# Tuning a minibinder against an ABC transporter substrate-binding protein

The target is an ABC transporter substrate-binding protein from Pseudomonadota.

Target sequence: MKKTFSILALLALLMHQSLAAAYPDTHKRIRFVVGFPAGSTIDNVSRLILDDISARTGVVIVVDNKSGALGSIGAGEVARSQPDGYTLMPSSSATHSSGPFLSKAFQQYAAVDDFTQIARVVRFDVAVATSADSAYKDAKSLLKAAEKKPGAINSGYGSGTGRVAAAAFSRAAGIEVQAIPYKGQPAAIIDLIGGRIDFVAADIGALVSQIKAGKLNAVALMAPKRSTILPDVPTMEELGIKGVDLIAWIGIAGPAKLPQDVVDWWQTQLRETIGSAKIQDQLRTLGMEPDLSTGTDFRKFVQTQYTAWGEQTRHAGIEPE

Starting binder, 63 residues: MSYIEKVQEKAKKVKKYLEERYDPKDVFVFPPSFDFDEGVIFAIPKKKGEYYALDLEEALKLL

Every structure and binding change described here is a computational prediction, not an experimental observation.

## Round 1: E5->Y/D35->R

E5->Y/D35->R is predicted to loosen the binder's hold on the target. Binder loop residue D35 hydrogen-bonds to target S159 and T161, despite lying near the negatively charged target D203. Arginine gives up those bonds for one to the backbone of target G158. In the first helix, E5 only grazes target Q282, and tyrosine finds no steady partner. The lost polar contacts may matter, but either substitution could be responsible.

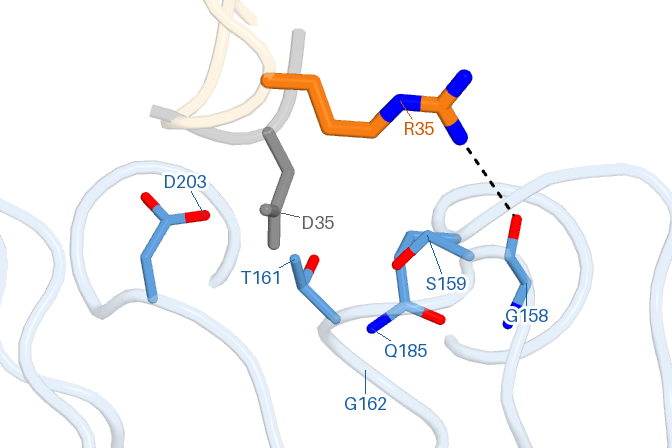
D35->R near target S159, T161 and D203, with the old side chain gray, the new one orange and target residues blue. Here and below, any dashes link polar atoms that lie close in one sampled model; the discussion ignores those that don't recur across predictions.

## Round 2: F34->M

For F34->M, computed binding is about the same. In the binder's loop, phenylalanine rests against target F124 and A248. The flexible methionine lies against target T161 and D203 instead, and its backbone hydrogen-bonds to D203. The exchange appears roughly even, so the starting design remains the parent.

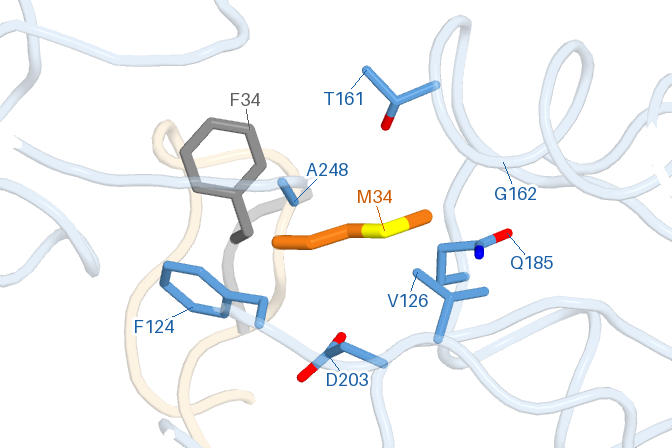
F34->M among target F124, T161, D203 and A248.

## Round 3: D37->E

Our model estimates that D37->E boosts binding. Aspartate at this loop position barely reaches target F36, P37 and S40, whereas glutamate packs against target F36. Since the charge is unchanged, the benefit plausibly comes from the longer reach. This variant becomes the parent.

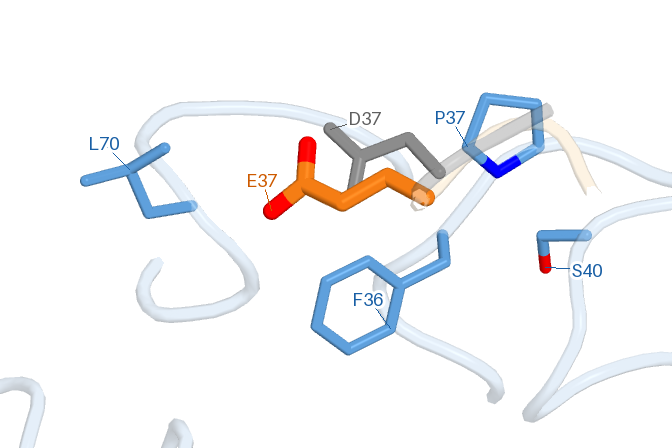
D37->E beside target F36, P37 and S40.

## Round 4: I4->W

The I4->W variant is expected to bind about as tightly as the parent. From the first helix, isoleucine contacts target N44, L48 and L286. Tryptophan leaves L48, reaches target Q282 and hydrogen-bonds to target T285, while binder Y3 loses its bond to target D43. The large ring fits without an evident advantage and is not kept.

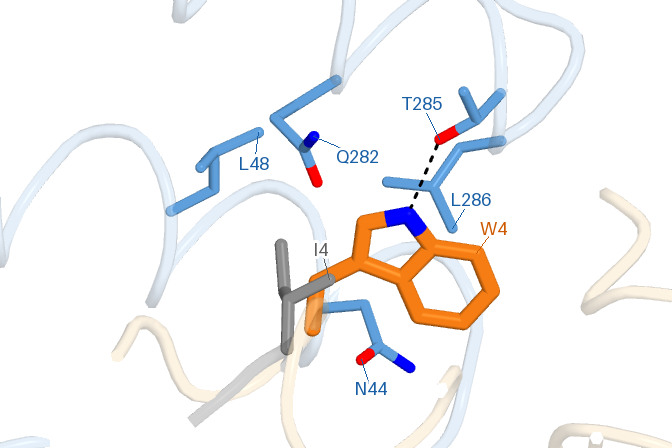
I4->W with target N44, L48, Q282, T285 and L286.

## Round 5: I4->W/F28->Y/F34->M

I4->W/F28->Y/F34->M tightens the predicted hold on the target. W4 keeps isoleucine's partners this time, and Y28, on the first strand, covers target I190 and I193 just as phenylalanine does. In this parent, F34 occupies a pocket lined by target S92, S93, A94, F124, A248 and I250. Methionine retains F124, A248 and I250, adds I42 and makes a backbone hydrogen bond to target D203. Neighboring binder D35 also bonds to D203, letting go of target S159.

Neither I4->W nor F34->M helps alone in the earlier rounds, and F28->Y has not been isolated, so the credit belongs to the combination. All three carry forward.

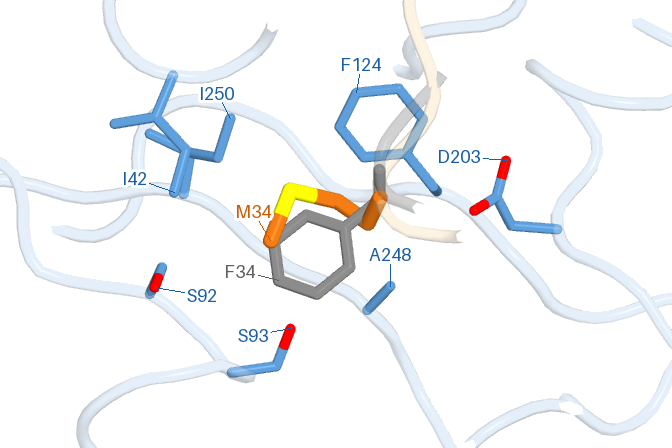
F34->M surrounded by target I42, F124, D203, A248 and I250.

## Round 6: Y28->E/E38->D

Computed binding for Y28->E/E38->D is far weaker. E28 forms a salt bridge with target K215 and a hydrogen bond to Q210, but abandons target I190 and I193. In the loop, D38 gains backbone bonding to target T41, which E38 hardly touches. Elsewhere, binder S33 loses its bond to target D203. Exposed polar pairs compete with water and may be poor payment for uncovering a hydrophobic patch, though E38->D could share the blame.

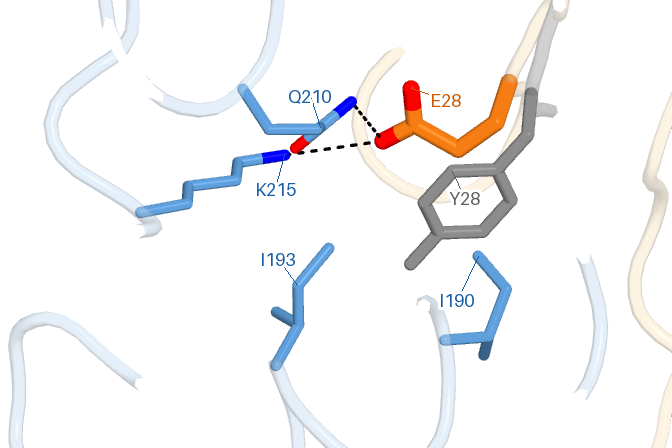
Y28->E near target I190, I193, Q210 and K215.

## Round 7: Y28->F/M34->G/E37->K

The model estimates that Y28->F/M34->G/E37->K diminishes binding. F28 preserves the contacts with target I190 and I193. Glycine keeps the backbone bond to target D203 but has no side chain to fill the pocket. K37 loses glutamate's packing on target F36 and its backbone bond to target T41. Positions 34 and 37 are the likelier causes, but their effects cannot be separated.

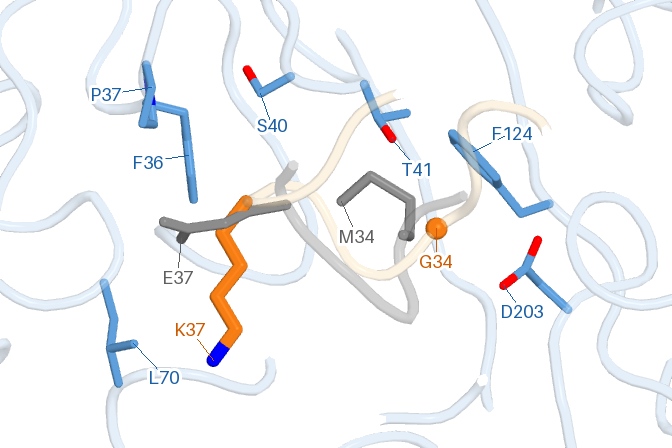
M34->G and E37->K with target F36, T41, F124 and D203.

## Round 8: V7->N

The V7->N variant is predicted to bind less tightly than the parent. Valine, in the first helix, just brushes target N44, and asparagine hydrogen-bonds to it. However, binder M34 and D35 lose their backbone bonds to target D203. The new bond may not cover that cost, although the contacts do not show why a helix substitution disturbs the loop.

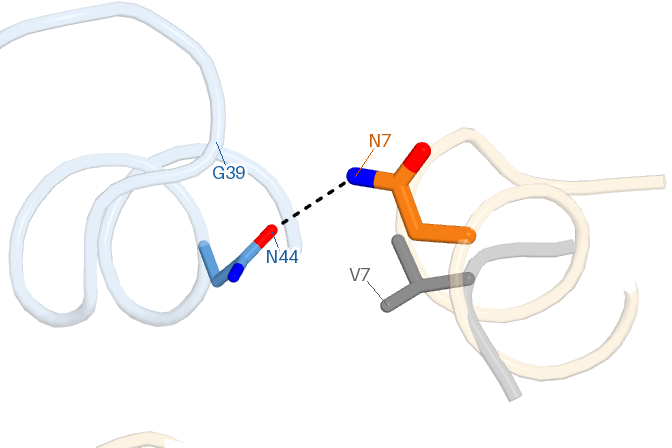
V7->N next to target G39 and N44.

## Round 9: E37->V

E37->V leaves the modelled hold on the target looser. Valine still packs against target F36, but the backbone bond to target T41 disappears, and binder S33 slips off target G205 and A206. Touching F36 is apparently not enough. A side chain that branches close to the backbone may suit this loop's shape less well than glutamate does.

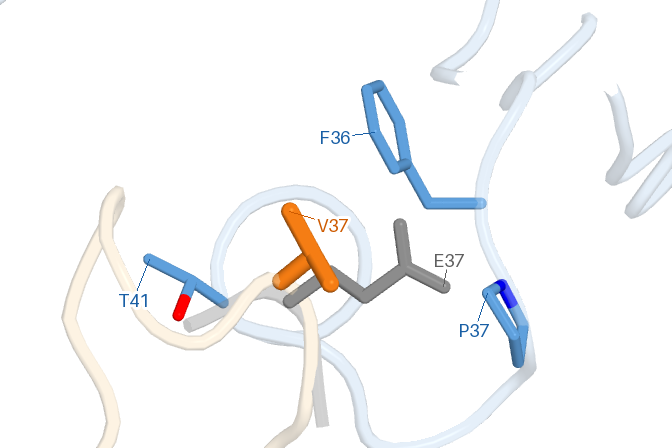
E37->V beside target F36, P37 and T41.

## Round 10: S33->P

The calculation for S33->P gives far weaker binding. This loop serine hydrogen-bonds to target D203, sits against G205 and A206, and binds target T41 through its backbone. Proline keeps only the T41 bond, and binder M34 loses target I42 and I250. Proline both removes the hydroxyl and restricts the backbone, and either change could unsettle the loop.

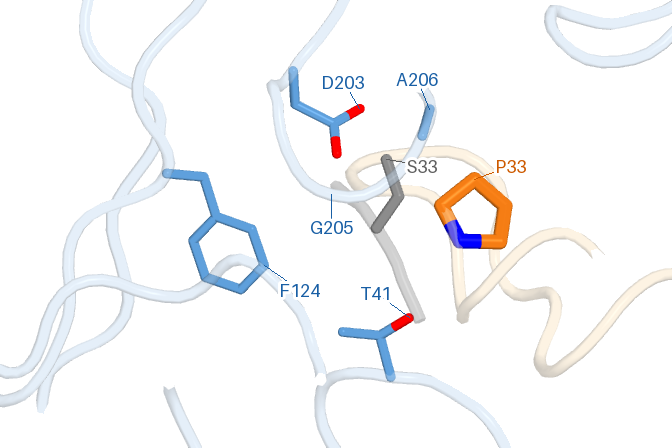
S33->P among target T41, D203, G205 and A206.

## Round 11: W4->V/M34->F

By the model's estimate, W4->V/M34->F reduces binding. The smaller valine retains target L286 but loses N44 and L48. Phenylalanine contacts target F124 and A248 without methionine's reach to I42 and I250 or its backbone bond to D203. Binder D35 shifts from target Q185 back toward S159 and T161. Both sites lose packing, so both may contribute.

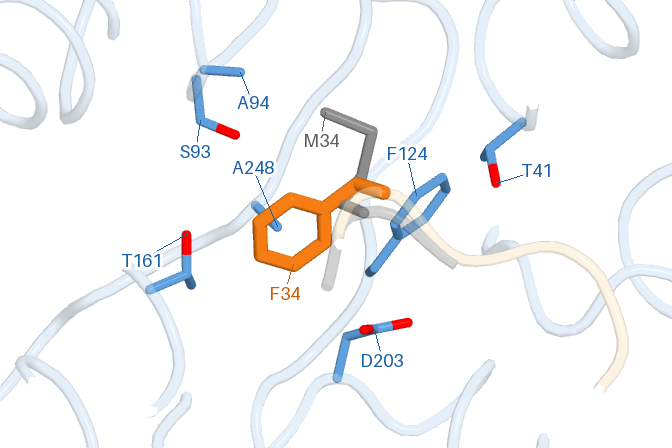
M34->F near target F124, D203 and A248.

## Round 12: P32->I/S33->D/D35->E

The P32->I/S33->D/D35->E variant is expected to bind far less tightly than the parent. In the loop, isoleucine extends proline's contact with target T41 to F124, D203, G205, L286 and M288. But D33 loses serine's hydrogen bonds and puts a negative charge near target D203. E35 leaves target Q185 and D203 for S159 and T161, while binder M34 loses much of its pocket. Charge repulsion and a displaced loop plausibly outweigh the added packing.

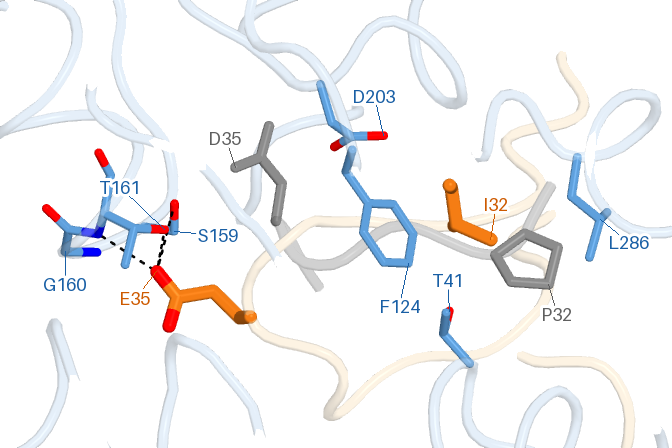
P32->I and D35->E with target T41, F124, S159, T161 and D203.

## Round 13: W4->T/S33->A

W4->T/S33->A greatly loosens the predicted hold on the target. Threonine barely reaches target N44 and L286, where tryptophan packs. Alanine loses serine's bonds to target T41 and D203, and binder E37 also lets go of T41. Alanine brings neither charge nor rigidity, which hints that serine's hydroxyl matters, though the smaller residue at position 4 confounds the comparison.

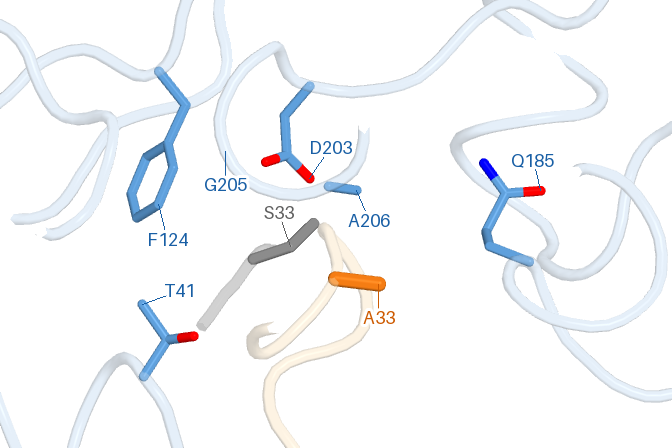
S33->A near target T41, D203, G205 and A206.

## Round 14: V7->P/Y28->M/F30->L

Computed binding for V7->P/Y28->M/F30->L is much weaker. The binder shifts on the target: P7 touches target G39, while binder W4 loses target N44 and L286. On the first strand, M28 gives up target I190 and L30 gives up I189, both picking up Q210. Proline tends to disrupt helices, and losing the aromatic rings may leave the hydrophobic patch less well covered. No single cause can be assigned.

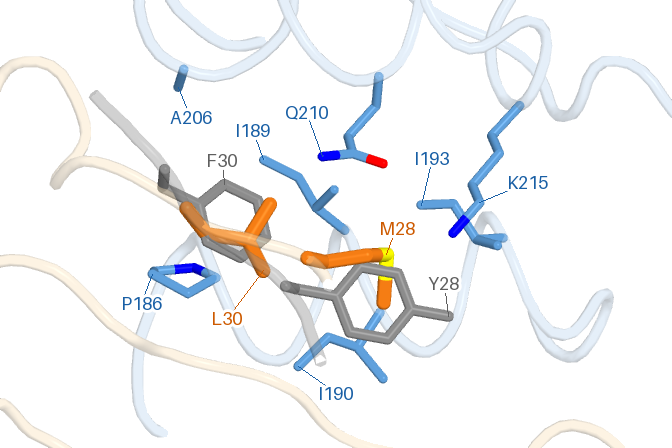
Y28->M and F30->L against target P186, I189, I190, I193 and Q210.

## Round 15: P31->Q/A43->M

Our model estimates that P31->Q/A43->M strengthens binding. Loop residue P31 only skims the target, whereas glutamine packs against target L286. On the second strand, alanine barely reaches target I190, but methionine covers P186, A187 and I190. The backbone bond from binder V29 moves from target S209 to Q210. Both longer side chains seem to fill unused space, though neither is tested alone. This variant becomes the parent.

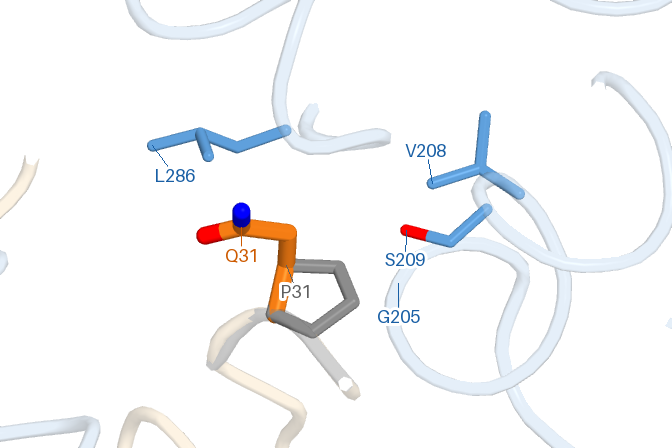
P31->Q beside target G205, V208, S209 and L286.

## Round 16: M34->Q

The M34->Q variant is predicted to bind less tightly than the parent. Glutamine retains target F124, A248 and I250 and the backbone bond to D203. It loses target I42 but adds hydrogen bonds to S93 and the W249 backbone. Those bonds probably fail to repay the cost of stripping water from an amide in a largely nonpolar pocket. Methionine stays.

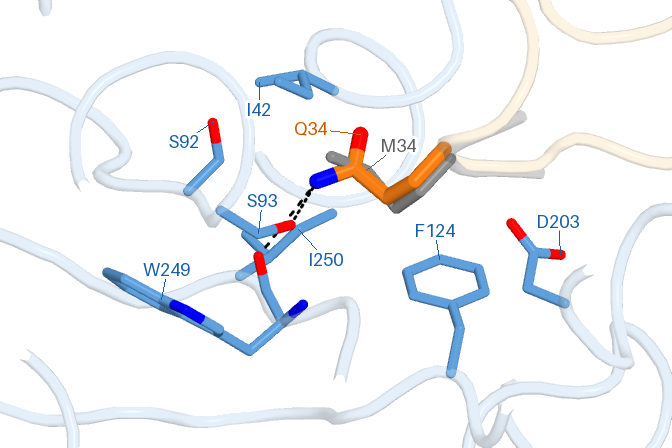
M34->Q among target I42, S93, F124, W249 and I250.

## Round 17: E37->Y

E37->Y weakens the modelled hold on the target. Tyrosine packs against target F36, P37 and L70 and hydrogen-bonds to the backbone of G68 and L70. Yet, as with valine and lysine, the backbone bond to target T41 is lost. Binder M34 also loses target I42, and V29 its bond to target Q210. The ring may win its contacts by pulling the loop out of position, and glutamate stays.

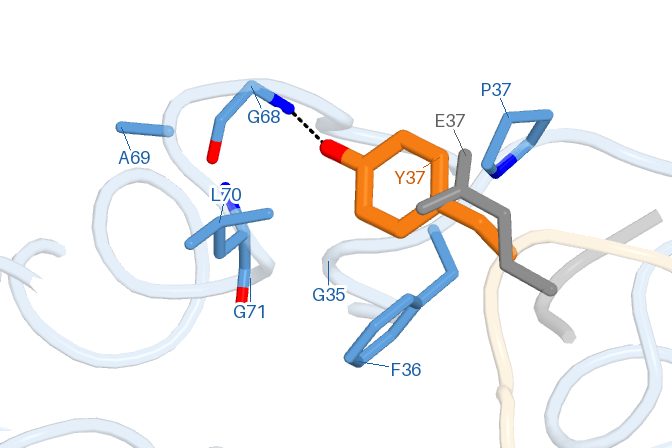
E37->Y with target F36, P37, G68 and L70.

## The best design

The round 15 variant is the best overall, with a confidently modelled interface and far stronger predicted binding than the starting design. It carries I4->W/F28->Y/P31->Q/F34->M/D37->E/A43->M.

Final sequence: MSYWEKVQEKAKKVKKYLEERYDPKDVYVFQPSMDFEEGVIFMIPKKKGEYYALDLEEALKLL

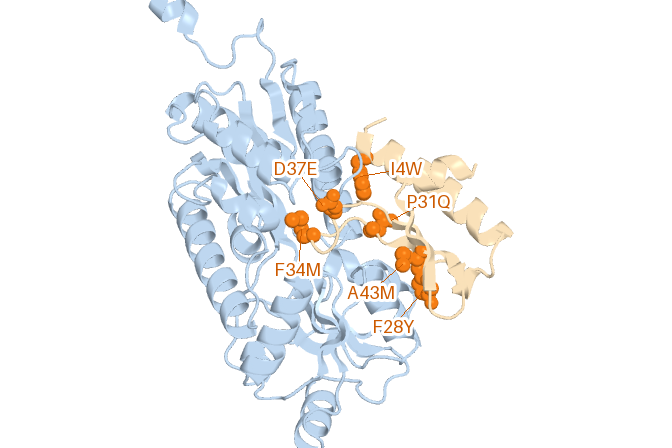
The final complex, with the target pale blue, the binder pale orange and side chains that differ from the start as orange spheres.

## What this target wants from a binder

The predictions favor a well-seated binder loop from positions 33 to 37. Position 33 suits serine, bonded to target T41 and D203; every variant replacing it fares far worse. Position 34 suits a nonpolar side chain, with methionine reaching target I42, F124, A248 and I250. Aspartate at 35 bonds to target Q185 and D203, and binder F36 rests on target P186 and A206. Glutamate at 37 combines packing on target F36 with a backbone bond to T41.

Around the loop, the predictions favor broad packing. Aromatic rings at binder positions 28 and 30, joined by methionine at 43, cover the target patch formed by P186, A187, I189, I190 and I193. A bulky hydrophobic residue at 4 and glutamine at 31 meet target L286, while binder Y3 lies against target N44 and R47.

The modelled results argue against charge at 28, small residues at 4, glycine or glutamine at 34, and proline at 7 or 33, although several of these appear only in combinations. They also discourage chasing extra hydrogen bonds or contacts at the expense of the loop's grip on target T41 and D203.